# Designing a minibinder against a HicB family antitoxin

The surface covered by the binder ran across a short strand, neighbouring loops and helical segments of a bacterial HicB family antitoxin, from a type II toxin-antitoxin system. It combined hydrophobic side chains, a loop carrying a tyrosine, and a helix lined with basic residues. The binder was a helical minibinder of 92 residues. All structures and outcomes here were computed, and no binding was measured in an experiment.

Target sequence: MRSDLEYYMKLEYPCEITPLPPELGRGYEACIPQLGRYAFVATGKTVEEALQNLEIRKKKLFEKYLDEGIEIPEPKLEKPQSYSGKFALRMPVELHKELAEGAKASRMSLNSYLIYLLTKYHGREVYLRQFERILRRVENLERKLIREFD

Starting binder sequence: GKLDKKIKRRLVKLQVKVALALPNERGAKKAHHKYLKAAKKARKDLVDDGAPDDEIDALDDLVDQFAIIMAQFEIAGSDDIPQLVKNIKGLL

Backbone model:
């Protein structure tokens, strides 16, 4: 095995495994999305067989990439973040009082009231970014129309 | 030892359908599975019929060439599907 091929074959690329549709028999399909879902893909009757066949497929394609001078991208190994939905929040006593009074007036628990406010104002930020994107598209269309009439 | 032209045209046609379907994830997956079924059947039929080794190798090379073209398009993040289709048809 070539030393450059050996290097890439040892790298860990995240894989996706899905059941095959019934018309292809009972089994599994494994792919490497980063390298191409419809290129780095293999099947097997078991998950293990699908992964073994994917390894064979990967080796074959990497050999062709290296022979043709095509760059093989390295894995993007960002750690997935796991969120429980729980955290400790510290705030000034005056703000705590105001939020508790607001929650009571709204007939909500403090926790529910905070979720409501965060959802409302976080969602507003998302909408404002989307609105600015739409305005930029309208401005671009306006410029194109002015050029066509000039 | 060259691959039978009828098999080649069939598989190129099916791979083109995968390329055309890429904007729709469900459609692309369905087209891919249709291509996969046809490629597996073609290989099995060649082996069962006692086709020469160089014809079976030519089929495997065609499948590998499809994969390289598709991978380069996907890795580059290209949206030029007409060019992708042209590259696939160029294997004929």
């Amino acid at each position: 095995m070539r030393s450059d091929l050996e290097y890439y074959m040892k790298l860990e690329y995240p894989c996706e495994i899905t059941p095959l549709p019934p018309e292809l028999g009972r089994g599994y399909e494994a792919c490497i999305p980063q390298l191409g879902r419809y290129a780095f893909v293999a099947t097997g009757k078991t998950v293990e067989e699908a992964l073994q066949n994917l390894e064979i497929r990967k080796k074959k394609l990497f050999e062709k990439y290296l022979d043709e001078g095509i760059e093989i991208p390295e894995p993007k190994l960002e750690k997935p973040q796991s969120y429980s939905g729980k955290f400790a929040l510290r705030m000034p006593v005056e703000l705590h009082k105001e939020l508790a009074e607001g929650a009571k007036a709204s007939r909500m628990s403090l926790n529910s009231y905070l979720i409501y406010l965060l959802t409302k104002y976080h969602g507003r930020e998302v909408y404002l970014r989307q609105f600015e994107r739409i305005l930029r598209r309208v401005e671009n269309l306006e410029r194109k129309l002015i050029r066509e009439f000039d | 030892g060259k691959l039978d032209k009828k098999i080649k045209r069939r598989l190129v046609k099916l791979q083109v359908k995968v390329a055309l379907a890429l904007p729709n994830e469900r459609g692309a997956k369905k087209a891919h599975h249709k291509y996969l079924k046809a490629a597996k059947k073609a290989r099995k039929d060649l082996v069962d019929d006692g086709a020469p080794d160089d014809e079976i190798d030519a089929l495997d090379d065609l499948v590998d060439q499809f994969a390289i073209i598709m991978a380069q398009f996907e890795i580059a993040g290209s949206d030029d599907i007409p060019q992708l289709v042209k590259n696939i048809k160029g294997l004929l």

At the start, binder helices 1 and 2 met target Y38, and helix 2 also reached target P21, L24, E29 and T43. Helix 3 ran from the target's basic R57, K60 and K64, past A39 and L61, to the loop around G36. Each trial was built on, and compared with, the best design so far, called the template. Edits always refer to binder residues.

## Along helix 3

Trial 1 combined D60H and A71T, and the model judged the result less likely to bind. Binder A71 had rested against target F40. Threonine kept that contact, added packing on target L35 and Y65, and hydrogen-bonded to the L35 backbone and to Y65. Position 60 only grazed target K60 with either side chain. Elsewhere, binder H32 lost its hydrogen bond to target E29, and binder I75 came off target L35. The added contacts did not yield a better design, although neither edit could be blamed alone.

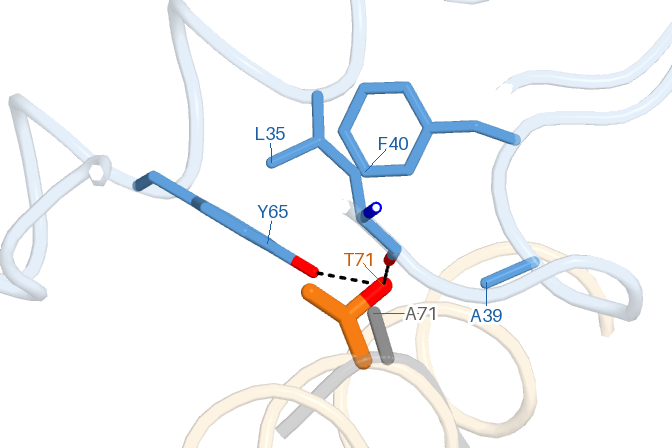
A71T near target L35, A39, F40 and Y65, with the old binder laid onto the new pose, the old side chain in gray, the new one in orange and target residues in blue. Here and below, any dashes link polar atoms that lie close in one sampled model; the description keeps to bonds found in a majority of the models.

In trial 2, D60S, A71P and Q72N also left the binder less likely to bind, by the model. Proline gave up the packing on target F40 and only brushed L35 and G36. Binder N72 lost the glutamine's faint contact with target Y65 and I70, while S60 stayed marginal. The pose shifted, and binder H32 and I75 lost contacts. Proline lacks the backbone NH that a helix needs, so it may have distorted helix 3.

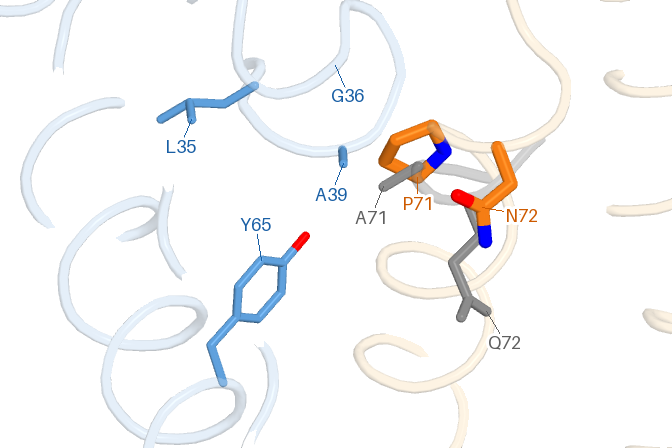
Q72N and A71P with target L35, G36, A39 and Y65, the old binder laid onto the new pose.

Trial 3 made the single edit D61E, which was predicted to be more likely to bind. Both acids formed a salt bridge with target K64. Binder Q65 gained a hydrogen bond to target E68, while binder H32 lost its bond to target E29 and binder I75 left target P73. Glutamate reaches farther than aspartate and is more at home in a helix, so it may have held the same bridge more comfortably. This design became the template.

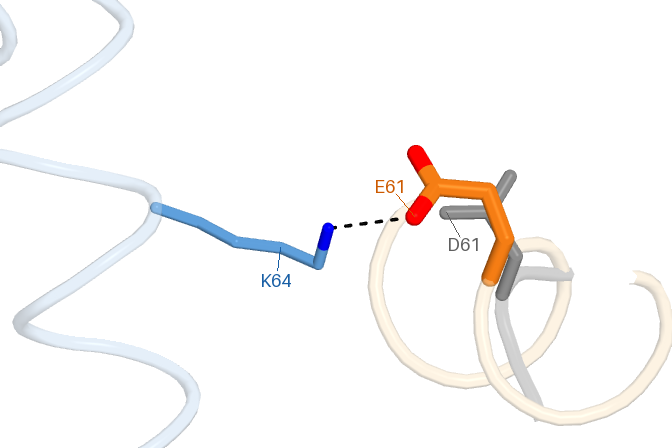
D61E beside target K64.

## Helix 2 and the middle of helix 3

With K29Y in trial 4, the design was about as likely to bind as the template, by the model. The binder's lysine had lightly touched target T18 and Y38, whereas the tyrosine packed against target P21 and E29. The ring found a surface to lie on without any clear benefit, and the edit was not kept.

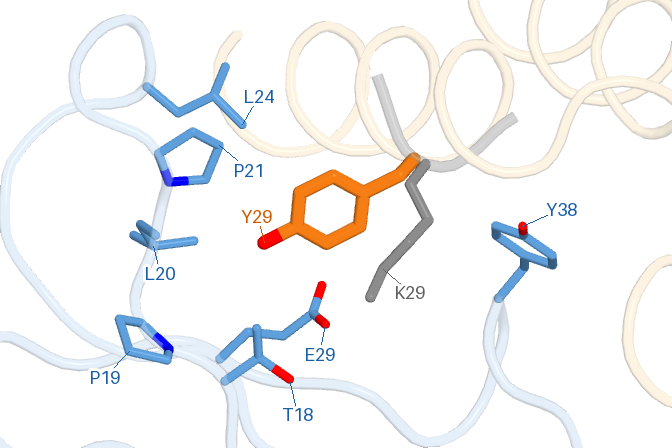
K29Y among target T18, P21, L24, E29 and Y38.

Trial 5 brought together K30Y, D60I and A67Y, and the model rated it far less likely to bind. Binder Y30 packed on target L24, and I60 remained at the fringe of target K60. Binder A67 had fitted against target A39 and L61, but tyrosine traded L61 for R57. Binder D64 lost its salt bridge to that arginine and its packing on target K64, and binder V18 left target Y38. The bulky ring at 67 plausibly crowded the charge pair, though the other edits may have contributed.

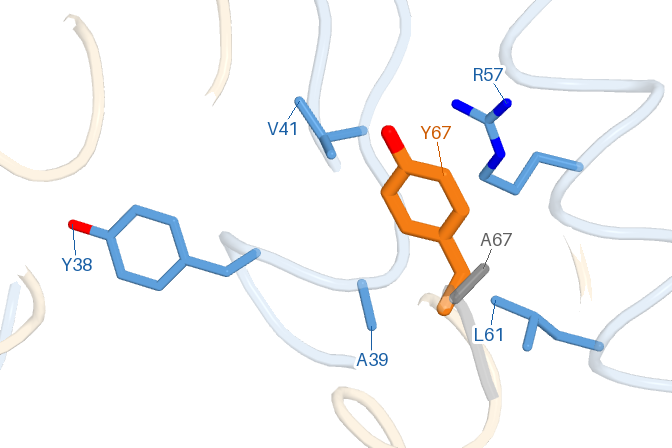
A67Y near target A39, R57 and L61, with the old binder laid onto the new pose.

A71Q, alone in trial 6, made the design less likely to bind in the prediction. In this template, binder A71 made only light contact with target L35, A39, F40 and Y65. Glutamine packed on A39, F40 and Y65 and hydrogen-bonded to Y65. As with threonine, more contact accompanied a poorer result, suggesting that this largely hydrophobic spot had little room to spare.

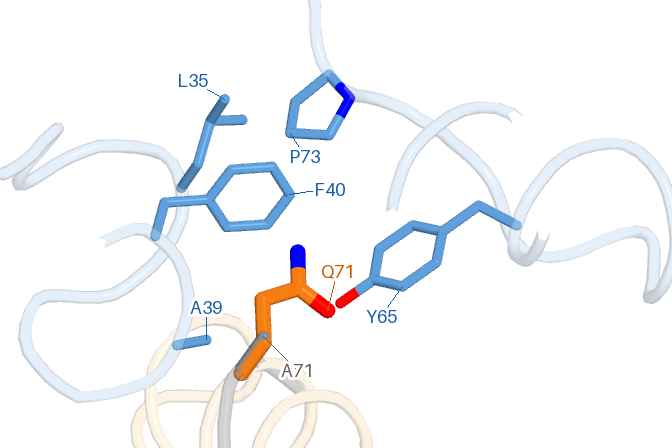
A71Q facing target L35, A39, F40 and Y65.

## The edges and core of the interface

Trial 7 paired K5Q with I75N, giving a design that was more likely to bind, by the model. Binder position 5 had no lasting target contact before or after. Binder I75 had packed on target L35, while asparagine only skimmed target Q34, L35 and G36, and binder V18 lost its packing on target Y38. These contacts did not explain the gain, and neither edit was tested alone. Both were carried into the template.

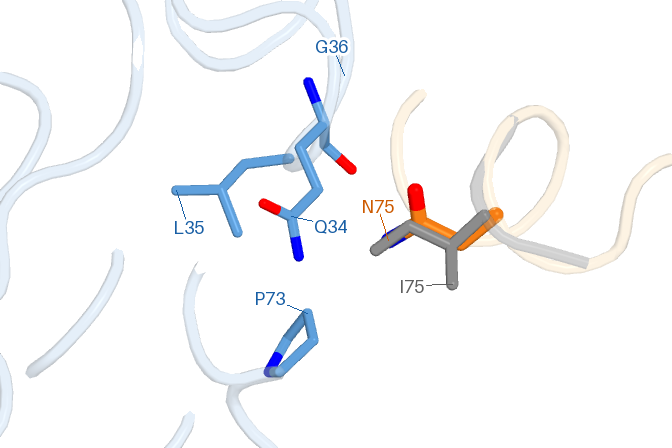
I75N next to target Q34, L35 and G36.

The edits of trial 8 were L36P, E61A and A67S, and the model found the design far less likely to bind. It could not place the binder reliably, so no new contacts could be read. In the template, binder L36 had grazed target T43, E61 had paired with target K64, and A67 had packed on target A39 and L61. A proline inside helix 2, the removal of a charge and a hydroxyl at a hydrophobic contact were all possible causes.

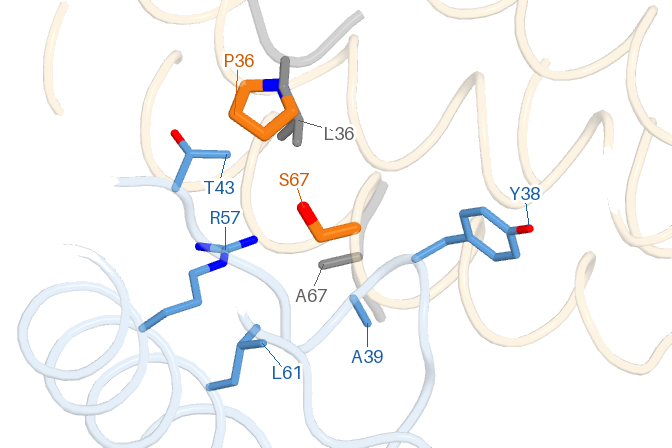
A67S and L36P with target A39, T43 and L61, the variant laid onto the earlier design's pose.

E25L and K29V followed in trial 9 and were likewise predicted to be far less likely to bind. Again, no dependable pose emerged. Binder E25 and K29 had only brushed target Y38, with K29 also near target T18 and E29, so their contacts offered little explanation. The edits replaced charged side chains with hydrophobic ones, and valine is a poor helix former, so helix 2 itself may have suffered.

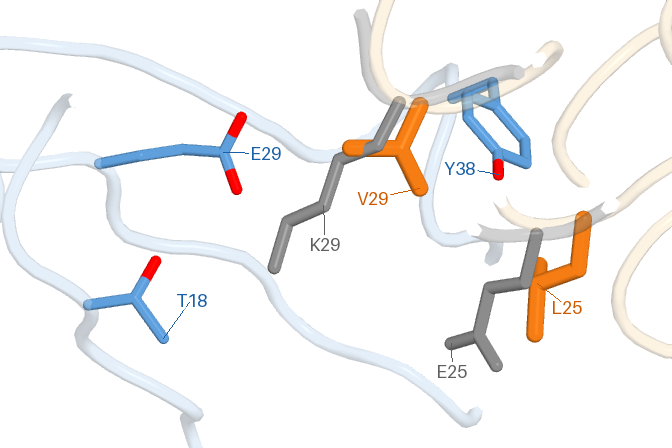
K29V and E25L near target T18, E29 and Y38, with the variant laid onto the earlier design's pose.

Trial 10 introduced K37I, E74L and N75I, and was far less likely to bind, by the model. Binder E74 had packed along target G36, R37 and Y38 and hydrogen-bonded to the backbone of R37 and Y38. Leucine, whose side chain cannot make such bonds, kept only the G36 contact. New packing of binder I37 on target L24, I75 on target L35 and H33 on target P21 did not compensate. The lost backbone bonds were a likely cause, although this trial also reversed I75N.

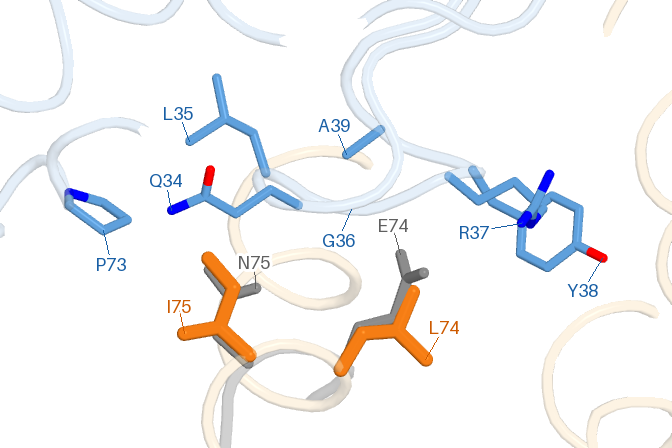
E74L and N75I along target L35, G36, R37 and Y38.

Trial 11 tested A67L by itself, and the model judged it less likely to bind. Like tyrosine, leucine kept target A39 but exchanged L61 for R57. Binder E61 lost its salt bridge with target K64. Helix 2 contacts changed too, with binder H32 bonding to target E29 instead of the Y38 backbone. Even a hydrophobic replacement apparently unsettled the close fit that alanine allowed.

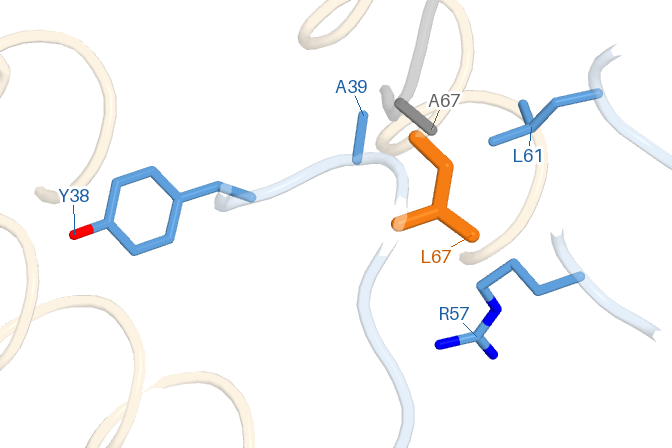
A67L beside target A39, R57 and L61.

In trial 12, the single edit A71M made the binder far less likely to bind, by the model. Methionine packed on target F40 and Y65, where alanine had made only glancing contacts. Binder H32 and E74 both lost their hydrogen bonds to the backbone of target Y38, although H32 gained one to target E29 and binder V18 regained packing on Y38. Since both polar and hydrophobic replacements had fared poorly at 71, added bulk seemed a better explanation than polarity.

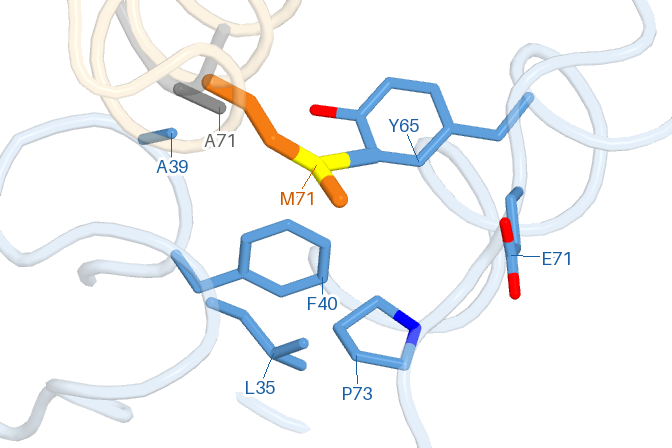
A71M against target L35, A39, F40 and Y65.

## The basic helix and the tyrosine loop

Trial 13 combined E25Q, K40E and D64E, leaving the predicted likelihood of binding essentially unchanged. Binder Q25 brushed target Y38 as before, and E40 came into light contact with target T43. Binder D64 had formed salt bridges with target R57 and K60, but glutamate packed on target L61 instead. Those bridges therefore appeared dispensable, at least in this combination. The template was retained.

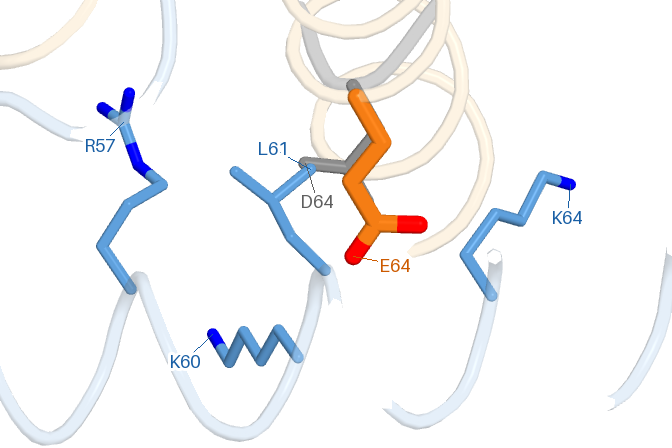
D64E among target R57, K60, L61 and K64.

Trial 14 isolated E25Q, which the model found neither more nor less likely to bind. Glutamine stayed at the margin of target Y38 and also grazed R37. The charge at binder position 25 seemed to matter little, and the edit was not adopted.

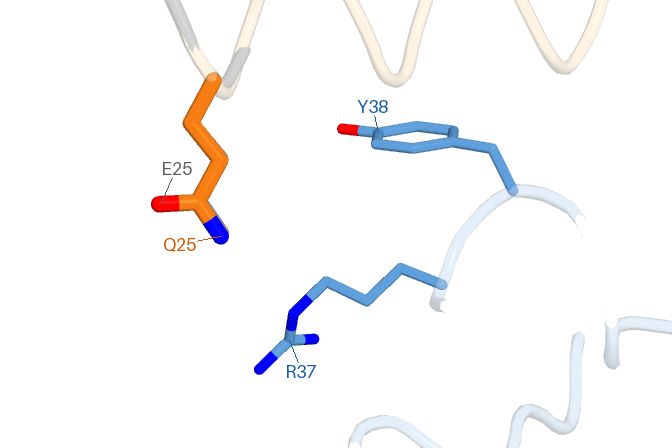
E25Q near target R37 and Y38.

D64L and E74V, in trial 15, produced a design that was less likely to bind, by the model. Binder L64 packed on target L61 and K64 in place of the salt bridges. Binder V74 kept only target G36, giving up the bonds to the R37 and Y38 backbone, and binder H32 lost its Y38 bond too. Binder V18, H33 and K37 gained packing without rescuing the design. Because trial 13 had tolerated losing the bridges at 64, suspicion fell more on position 74, though leucine's lack of charge could also have mattered.

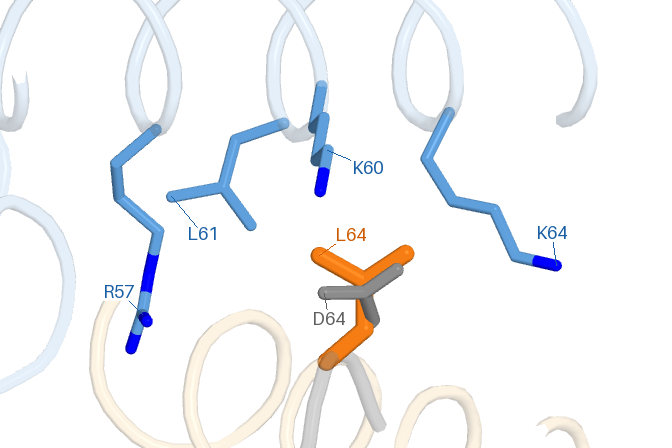
D64L facing target R57, K60, L61 and K64.

Trial 16 made the edit L22I, and the design was computed to be about as likely to bind as before. Isoleucine loosened the leucine's packing on target Y38. Meanwhile, binder V18 packed on that ring, K29 hydrogen-bonded to target T18 and H33 packed on target P21. These changes may have offset one another, and the template kept its leucine.

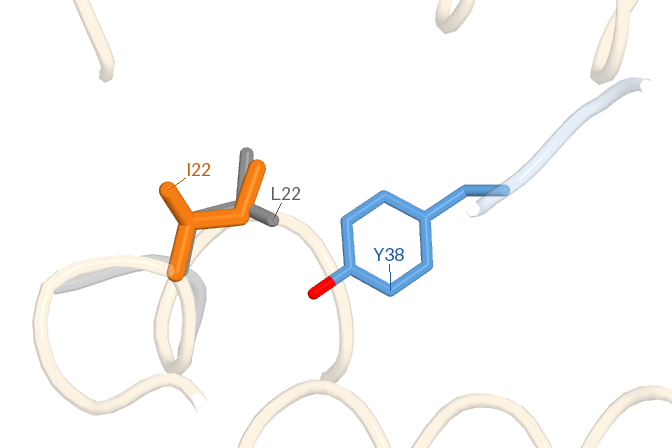
L22I beside target Y38.

For trial 17, with A67Q and E74S, the model's verdict was far less likely to bind. Binder Q67 hydrogen-bonded to target R57 and the A39 backbone but left L61. The short S74 bonded to the backbone of target L35 instead of R37 and Y38. The pose shifted, binder H32 lost its bond to target Y38, and binder E61 lost its bridge to target K64. The new hydrogen bonds apparently could not replace the original fit.

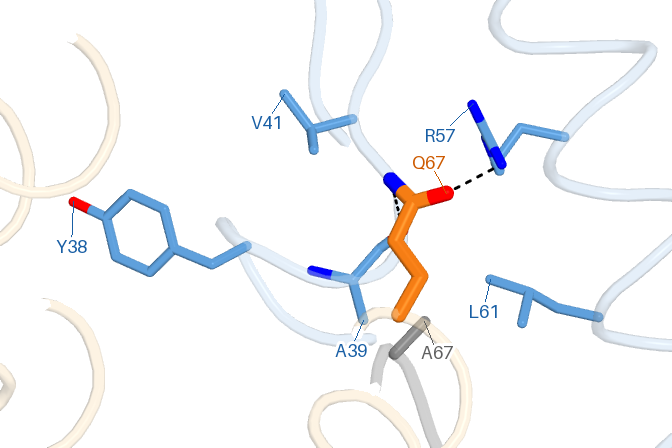
A67Q near target A39, R57 and L61.

## The face of helix 2

Trial 18 joined G27A, K30I and L36M, and the result was more likely to bind, by the model. Binder position 27 had no stable target contact as either residue. I30 lightly touched target E23 and L24, where lysine had made no lasting contact, and M36 grazed target V41 as well as T43. Alanine favors a helix more than glycine does, so a steadier helix 2 may have helped, as may the small added contacts. Their shares could not be separated, and all three edits were kept.

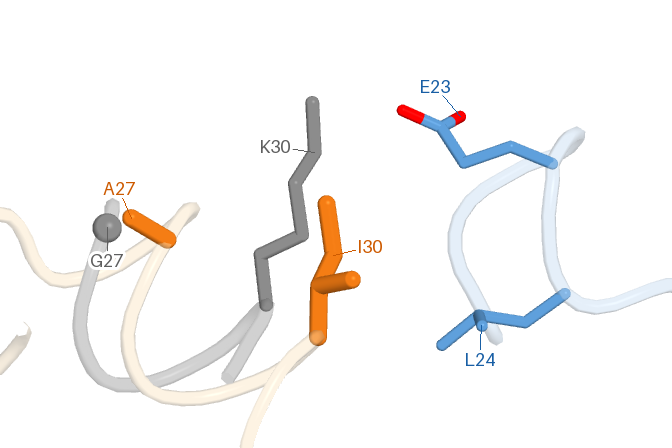
K30I and G27A near target E23 and L24.

## The interface as a whole

The design from trial 18 was the best overall, carrying K5Q, G27A, K30I, L36M, D61E and I75N. The model placed it confidently and rated it far more likely to bind than the starting binder.

Final binder sequence: GKLDQKIKRRLVKLQVKVALALPNERAAKIAHHKYMKAAKKARKDLVDDGAPDDEIDALDELVDQFAIIMAQFENAGSDDIPQLVKNIKGLL

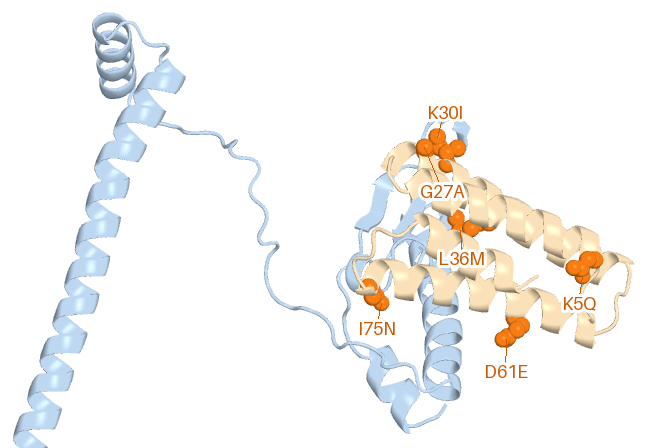
The final complex, with the target in pale blue, the binder in pale orange and the side chains that differ from the start as orange spheres.

The predictions favored a binder that surrounded target Y38, here with L22, A28, H32 and M70, and hydrogen-bonded to that loop's backbone through H32 and E74. Every design that replaced binder E74 fared worse, though always alongside other edits. Alanine was preferred at binder 67, against target A39 and L61, and at 71, near target F40 and Y65. Binder I68 packed on target K64, Y65 and I70, and H33 on target L20, L24 and T43.

Complementary charges lined this core. Glutamate was favored over aspartate at binder 61, opposite target K64, despite lying near the like-charged target E68. Binder D60 paired with target K60 and D64 with target R57 and K60, although the bridges from 64 seemed less essential. Binder R26 and K29 paired with target E23 and E29.

Overall, the predictions favored modest edits around a preserved core. They argued against larger side chains at binder 67 and 71, even ones that added contacts, and, more tentatively, against prolines within the helices or a side chain at 74 unable to bond to the backbone of target R37 and Y38.